Substitutions in a minibinder against a Flavobacterium orientale MORN repeat variant

The starting design is a 65-residue minibinder that lays one strand alongside a strand of its target, a MORN repeat variant from Flavobacterium orientale. All structures and changes in binding are predicted computationally, and none is confirmed by measurement.

Target: MDSIFDNQIVKMKPLILLLLYISSLGICYSQQGENYLSIMNNLKALDSITETSSYKNGKIEYSFKRIIYKYNNEEISIPAGKSVYHYKNGKHIQTIYNPYGLPLVTKHFDKSNNLISCTKLEYFETNAKTIEDFIKYKKDHIYEIEIKDYKILKNHKKTYLYSSEKRRNGKKIGTWIYYDQNGKIKKQKTH

Starting design: EYYFDLAIPIEIKKDGETVYLLIVFADKKSGKKPGVYQYESKSKKGKKTRIKEEELEKILKKFFN

Modelled complex:
């Protein structure tokens, strides 16, 4: 019997780098429409900066990268890549942006660093013809998101997936699934 | 609050003047309506005000034309 897994394990360095790259960008299977990307390609990157801020007590408030673009006579500054925002109460949010500030994955964490919510952008497209129109008319956009919510087990040491929901342009779509603490499907509802 | 389920934050700078915009597509958790919001300042803790279409048109004309 051929050991396909052994061959893939030996060559995992490039695959690991690819997986880490995809995970760090949150791009796994997100579909970004050709018209949207065509419009955003009119932005010409000038520079990138890392913006950080701390509360008065010295704790980090946020850290994220911004790309500075030139468009006509304007500079447009947009977050890109991974960002983290910490609230004073100890909760925090991690967001993976594409290069143009579109949030591909957003995760909410509680005070104990438990994942409580994850929103993933699965599809995004626009009928806008210019960047100005893109900003102006959100109704020209099509977006589909998946929202996963987690609940904390009563000892507060572990979480479980409670629900998976999908929406298109804010409206409920697809099959919404609810799980018990053991990962078994407890309830489903199709929209 | 600073986070939305699906929103694009944009800062536009022209001739030393900066406007801070947030394009909100979905925000189930905060309850804010979809639309374009303006921050009072660069501070992400500042008040976000939903911009009426006429005001947004004036801002875009000022910065892109």
């Amino acid at each position: 019997m051929d050991s396909i897994f052994d061959n893939q394990i030996v060559k995992m360095k490039p695959l690991i780098l690819l997986l880490l790259y995809i995970s760090s960008l949150g791009i796994c299977y997100s579909q970004q429409g050709e018209n949207y990307l065509s419009i955003m390609n009119n932005l010409k990157a000038l520079d990138s900066i890392t913006e950080t801020s701390s509360y008065k007590n010295g704790k980090i408030e946020y850290s994220f990268k911004r790309i500075i673009y030139k468009y006509n006579n304007e500079e447009i500054s947009i977050p890109a890549g991974k960002s983290v925002y910490h609230y004073k109460n100890g909760k925090h949010i991690q967001t993976i942006y594409n290069p143009y500030g579109l949030p591909l994955v957003t995760k909410h964490f509680d005070k104990s660093n438990n994942l409580i919510s994850c929103t993933k952008l699965e599809y995004f497209e626009t009928n806008a013809k210019t960047i100005e129109d893109f900003i102006k008319y959100k109704k020209d956009h099509i977006y589909e998101i998946e929202i996963k919510d987690y609940k904390i087990l009563k000892n507060h040491k572990k979480t479980y997936l409670y629900s998976s929901e999908k929406r298109r342009n804010g409206k409920k779509i697809g099959t919404w699934i609810y799980y018990d603490q053991n990962g078994k499907i407890k309830k489903q509802k199709t929209h | 609050e600073y986070y939305f389920d699906l929103a694009i934050p944009i800062e536009i700078k022209k001739d030393g003047e900066t406007v801070y915009l947030l394009i909100v597509f979905a925000d189930k958790k905060s309850g804010k309506k979809p639309g374009v919001y303006q921050y009072e300042s660069k501070s992400k803790k500042g008040k976000k005000t939903r911009i009426k279409e006429e005001e947004l048109e004036k801002i875009l004309k000022k910065f892109f034309n």

In the binder's first strand, E11 and K13 form backbone hydrogen bonds with target S77 and E75, while L6, I8 and I10 meet a largely nonpolar surface that includes target L102, P103, F134 and I135. The second strand sets F25 among target aromatics, and the binder's helix rests against target E132, I135 and K136. Each variant is made from the baseline, the best design so far, and substitutions always refer to the binder.

1. Relative to the baseline, E1M + A26E is predicted to bind about the same. In the second strand, alanine only grazes target Y143, whereas glutamate lies against it and forms a hydrogen bond. At the N-terminus, however, M1 gives up the contact E1 makes with target Y87. Gains and losses may cancel, and the starting design remains the baseline.

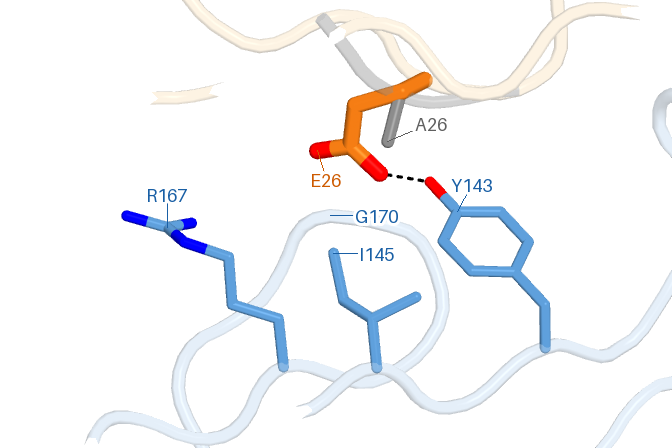
A26E near target Y143 and R167, with the old side chain gray, the new one orange and target residues blue. Here and below, any dashes link polar atoms that lie close in one sampled model; a bond that most other predictions lack is treated as absent in the text.

2. D5L + I8V + I23Y + E57K: predicted binding deteriorates sharply versus the baseline. No reliable pose emerges, so only the old contacts offer clues. I8 and I23 both touch target F134, and shrinking one while enlarging the other may spoil the fit. E57K also puts a positive charge where a salt bridge to target K136 stood.

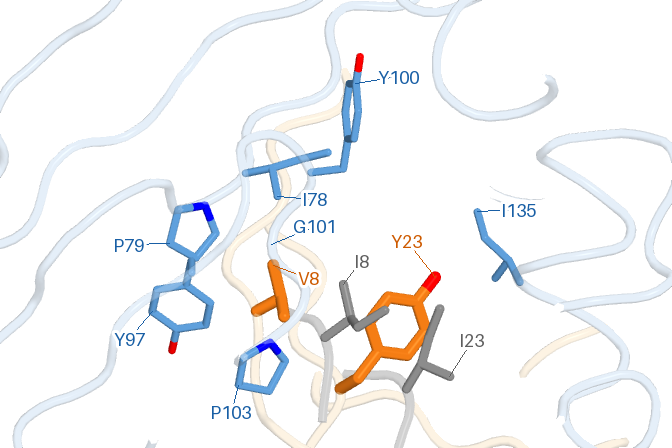
I8V and I23Y laid onto the earlier pose, near target P79, G101, P103 and I135.

3. The I8V + V19I + V36F + G46I variant is predicted to bind far less tightly than the baseline, and cannot be placed with confidence. Of the replaced residues, only I8 has substantial target contacts, with G101, L102 and F134. Valine's shorter reach is a plausible cause, although the added bulk elsewhere could disturb the binder's fold.

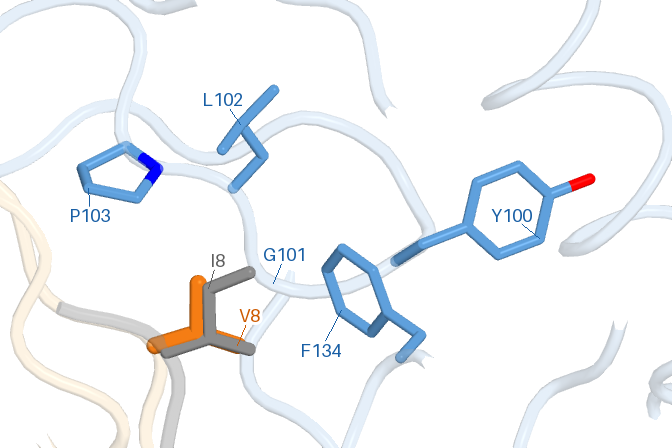
I8V beside target G101, L102 and F134.

4. Relative to the baseline, E1D + L56F + L60E + F63K is expected to bind worse. In the helix, F56 keeps its contact with target K136, and E60 forms a salt bridge to it. But position 60 loses target I135, and binder E57 loses its own bridge to K136, suggesting that nonpolar contact is spent merely to move a charge pair. D1 and K63 have no lasting contacts.

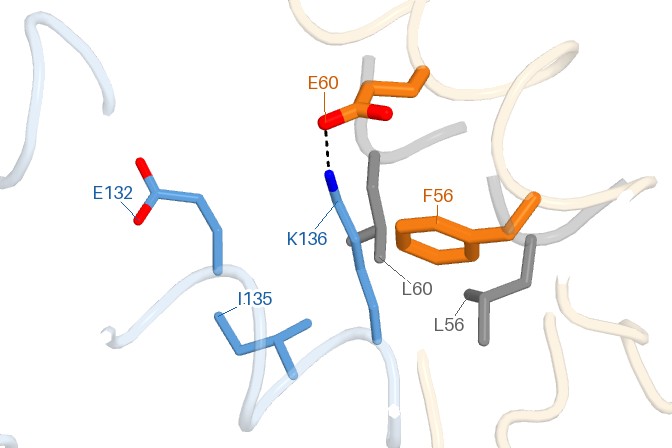
L60E and L56F near target E132, I135 and K136.

5. E1L + K13L + E53Y + F63H: binding is predicted to weaken versus the baseline. L13 keeps the backbone bond to target E75, Y53 reaches target K136 and Y137, and H63 meets target E74. Meanwhile position 1 leaves target Y87 and several first-strand contacts lapse. With changes in both directions, the contacts do not clearly explain the decline.

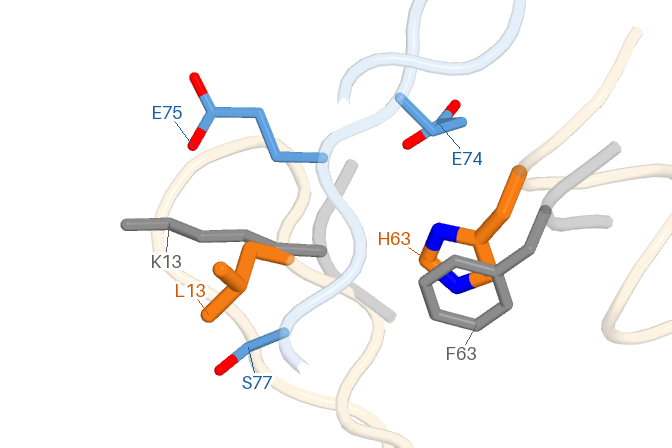
K13L and F63H near target E74, E75 and S77.

6. The I8V + I23Q + E57K + F64Y variant is expected to bind far less tightly than the baseline. V8 loses target L102 and F134, and Q23 trades nonpolar contact with target F134 and I135 for a hydrogen bond to the backbone. K57 leaves target K136, while Y64 touches only target E74. Uncovering the hydrophobic F134 and I135 patch probably contributes.

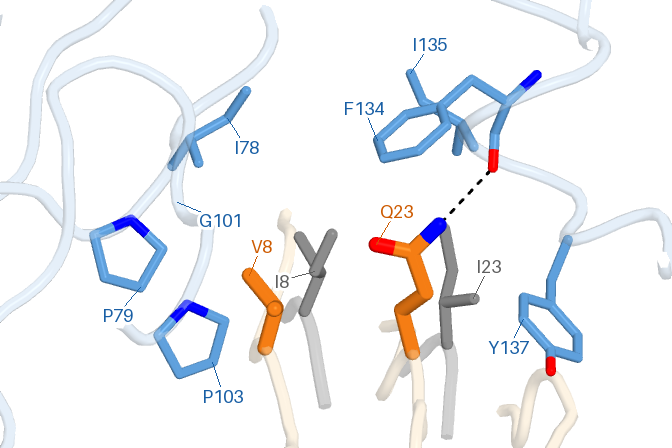
I8V and I23Q around target P103, F134 and I135.

7. Relative to the baseline, E1M + A26E + K44P + F64L is predicted to bind better. The loop residue P44 rests on target Y85, where lysine had no stable partner. At the helix end, L64 keeps target I76 and E132, exchanging Y71 and I135 for E74, and E26 now forms a salt bridge with target R167. Since E1M + A26E alone is predicted to be neutral, the gain likely needs K44P, F64L or both. This variant becomes the baseline.

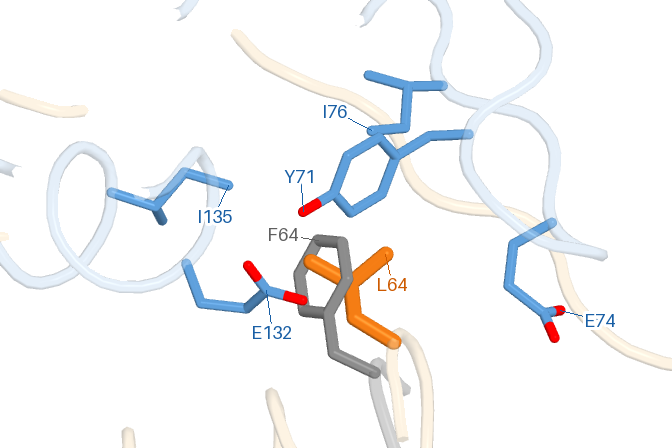
F64L among target Y71, E74, I76, E132 and I135.

8. K14N + V36K: predicted binding falls far below the baseline. N14 stays against target E74 and hydrogen-bonds to it. K36, in the third strand, reaches target K136 and Y137, which valine only brushes. However, binder I12 and I23 lose target I76 and F134, so a long, charged residue at 36 may unsettle nearby hydrophobic packing, though its effect is not isolated.

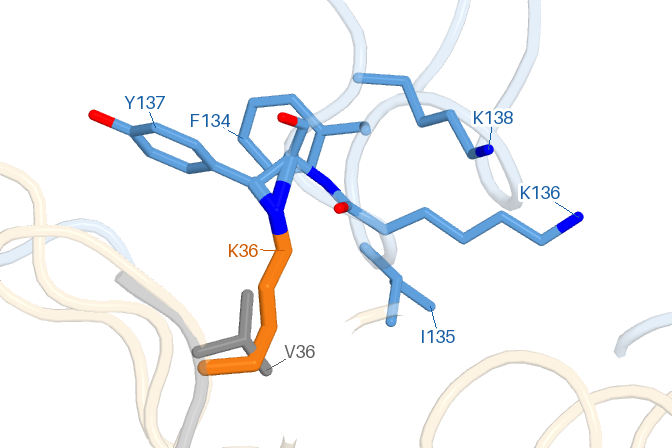
V36K beside target I135, K136 and Y137.

9. The F4Y + L64N variant is predicted to bind less tightly than the baseline. Loop position 4 has little target contact with either ring. N64 hydrogen-bonds to target N72 and E132 but abandons I76, and such exposed bonds may not repay the lost nonpolar contact. Binder K42 also loses its salt bridge to target E51.

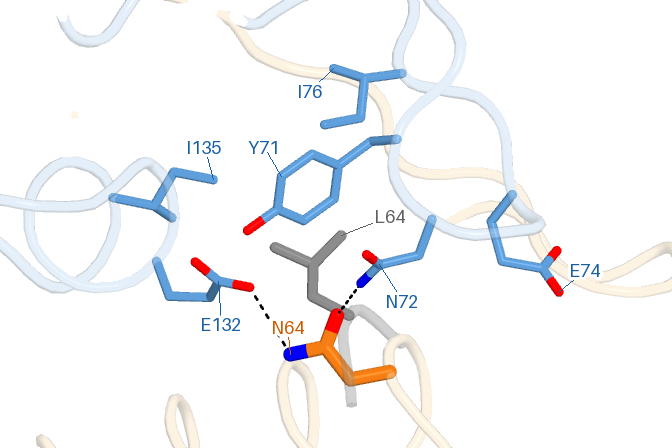
L64N near target N72, I76 and E132.

10. Relative to the baseline, I8V + E26P + V36F + I59L is predicted to bind far worse, and no dependable pose is found. Proline cannot make the glutamate's bonds to target Y143 and R167, and it fits poorly in strands. I8V again accompanies a large decline, which casts suspicion on it, but it never appears alone.

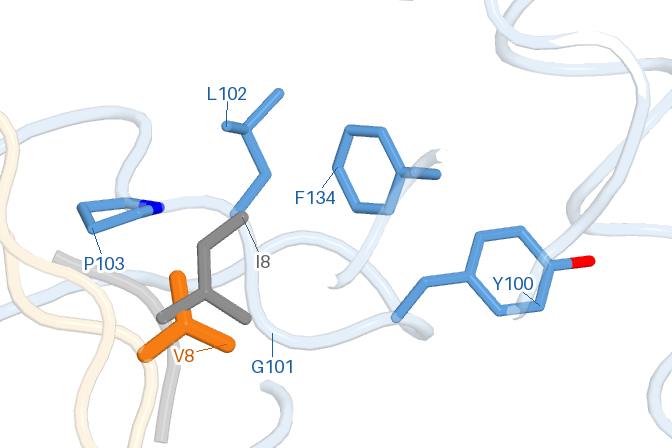
I8V near target L102, P103 and F134.

11. I10S + E26D: computed binding deteriorates greatly versus the baseline, leaving the pose uncertain. Serine removes the nonpolar side chain that meets target I135, and aspartate may be too short to bridge target Y143 and R167. Because the starting design manages with alanine at 26, I10S is the likelier cause.

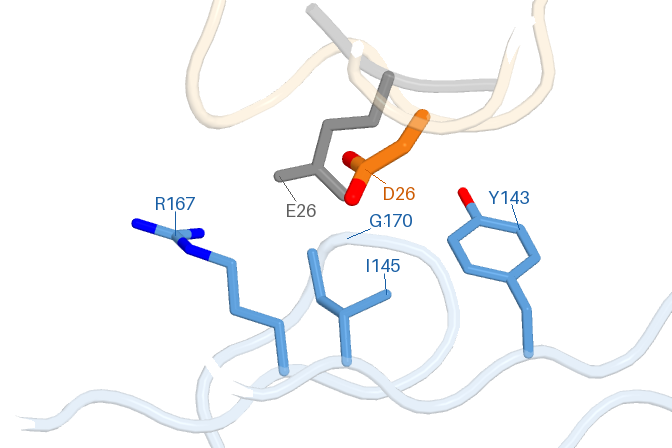
E26D near target Y143 and R167.

12. The E26Y + L60I variant is predicted to bind more tightly than the baseline. Y26 spreads across target Y143, I145, I147 and R167 and hydrogen-bonds to the arginine. A ring with a polar tip plausibly suits this mixed surface better than glutamate does. I60 keeps target I135 and K136 and adds E132. Both substitutions carry forward in the new baseline.

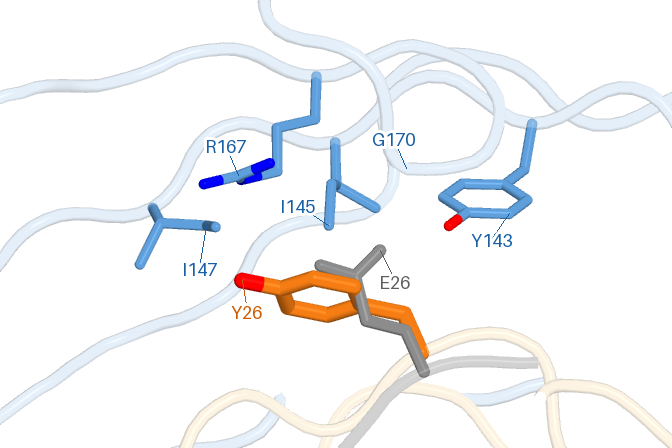
E26Y across target Y143, I145, I147 and R167.

13. Relative to the baseline, Y26E + K29F is expected to bind worse. The restored glutamate touches target Y143 and I145 but lacks the tyrosine's contacts with I147 and R167. Loop position 29 has no persistent partner before or after, so the result supports a contribution from Y26.

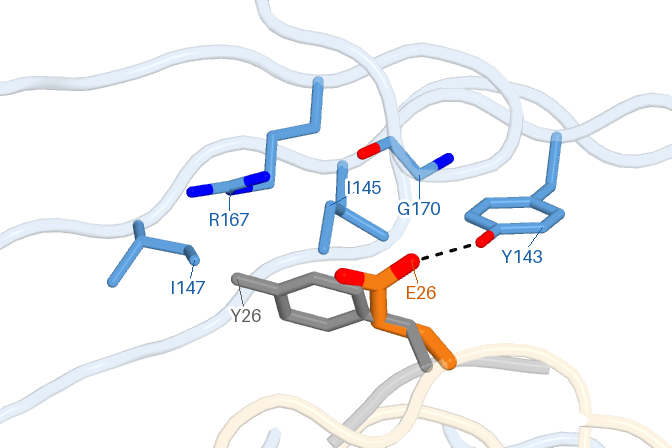
Y26E beside target Y143, I145, I147 and R167.

14. Y3L + L6Y: predicted binding declines versus the baseline. Y3 hydrogen-bonds to target S83 and lies against V84, Y85 and I93, and leucine retains none of this. Y6 leaves target P103 and L121 for T119 and I145, perhaps because the ring is too large for the leucine's site. Either change could account for the loss.

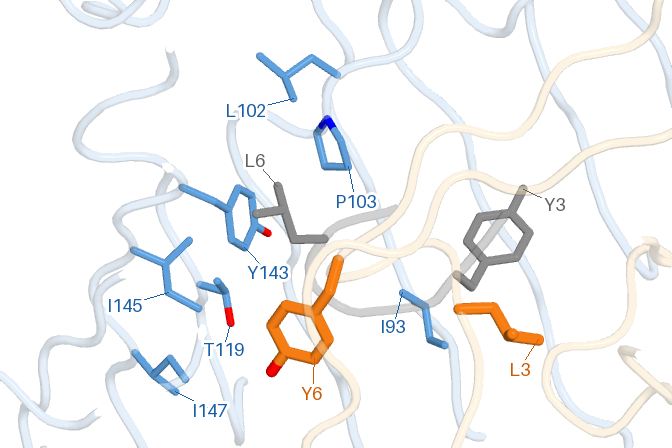
L6Y and Y3L with target I93, P103, T119 and Y143.

15. The L6G + K14R + F25S + L64Y variant is expected to bind far less tightly than the baseline. G6 loses target P103 and L121, S25 loses target F124 and Y137, and Y64 moves off target I76. R14 gains a salt bridge with target E74, which seems small compensation for stripping hydrophobic side chains from both strands.

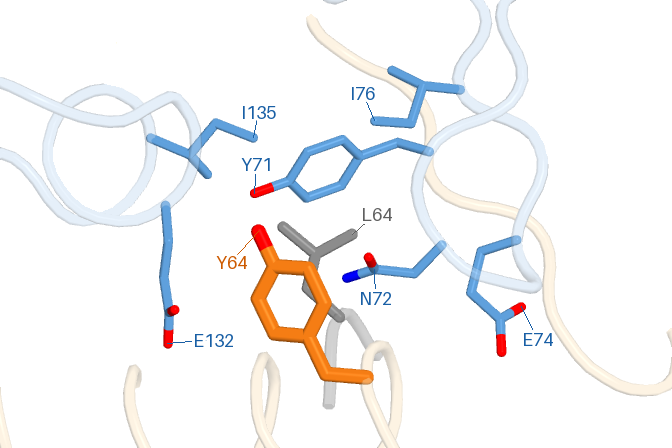
L64Y near target Y71, I76 and E132.

16. Relative to the baseline, P9K + L64M is predicted to bind worse. K9 still touches target P79, although replacing proline may loosen the binder's first strand. M64 shifts from target E74 and I76 toward Y71 and I135. Like asparagine and tyrosine at this position, it misses I76, which suggests that this contact matters.

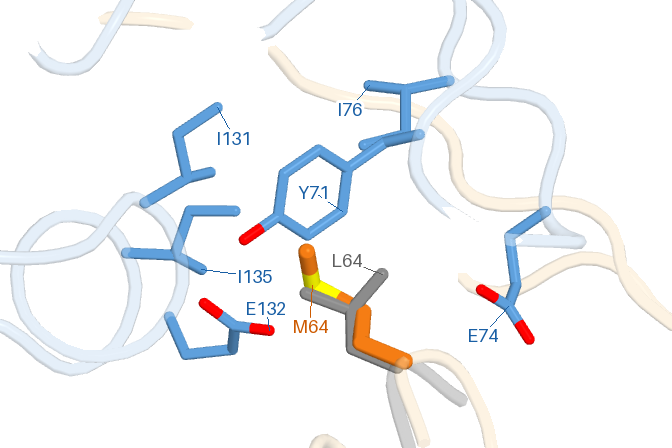
L64M among target Y71, I76, E132 and I135.

17. M1N + L21K + K45R + E57T: modelled binding drops steeply versus the baseline, and the pose shifts. N1 loses target F64, T57 forfeits salt bridges to target K136 and K138, and R45 moves from target Y87 to Y85 and I93. L21K places a charge where leucine skims target I135, which may be unfavorable, but no single cause stands out.

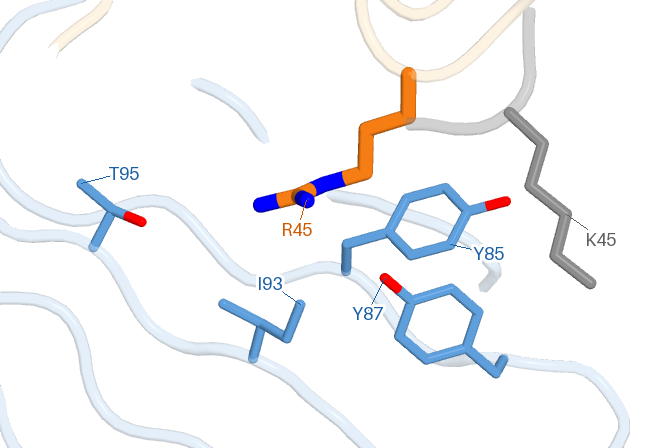
K45R near target Y85, Y87 and I93, with the old binder laid onto the new pose.

18. The L6D + E11H variant is predicted to bind less tightly than the baseline. D6 hydrogen-bonds to target Y143 but leaves P103 and L121, a nonpolar site that likely disfavors a carboxylate. H11 keeps the backbone pairing with target S77, while the salt bridge to target R66 becomes a hydrogen bond. Binder F25 also loses its backbone bond to target Y143.

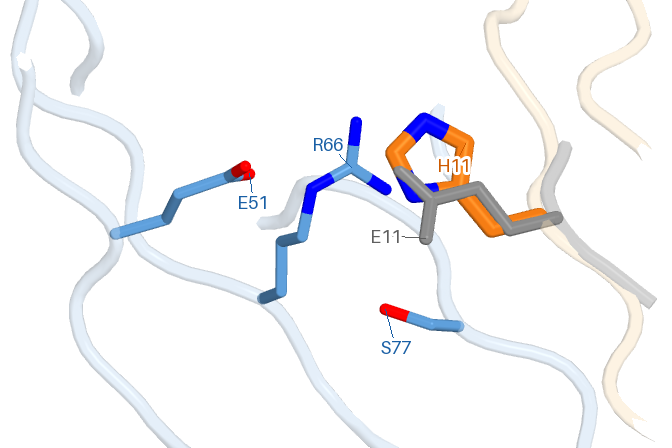
E11H near target E51, R66 and S77.

The best design overall is variant 12, which differs from the start by E1M + A26Y + K44P + L60I + F64L. It is predicted to bind far better than the starting design, with a confidently modelled interface.

Final design: MYYFDLAIPIEIKKDGETVYLLIVFYDKKSGKKPGVYQYESKSPKGKKTRIKEEELEKIIKKFLN

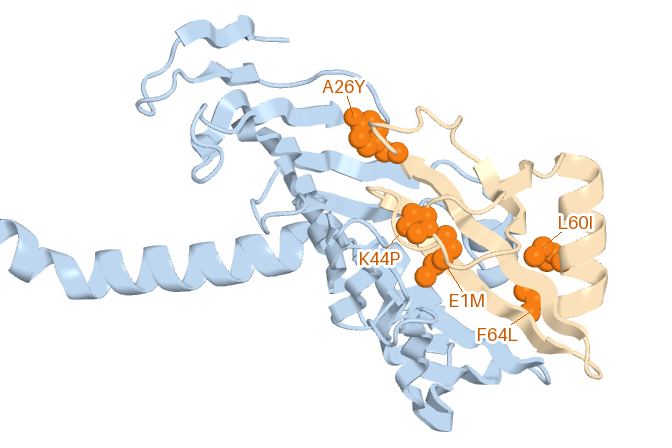
The final complex, with the target pale blue, the binder pale orange and side chains that differ from the start as orange spheres.

For this target, the predictions favor a strand paired with target E75 and S77, supported by well-fitted hydrophobic side chains. Binder L6 meets target P103 and L121, while I8, I10 and I23 cover target F134 and I135. Aromatics suit binder positions 25 and 26 around target Y143, with tyrosine at 26 extending to I147 and R167. At the other side of the interface, binder Y3 and P44 rest on target Y85.

The helix is favored with branched nonpolar residues at 60 and 64, the latter reaching target I76. Acidic residues at binder positions 11 and 57 complement target R66 and K136.

The predictions argue against shrinking the hydrophobic residues or making them polar, even when a hydrogen bond or salt bridge results. They also disfavor bulk at binder position 6, bulk or charge at 36, and loss of the acid at 57. Since every variant combines substitutions, these preferences for individual positions remain inferences.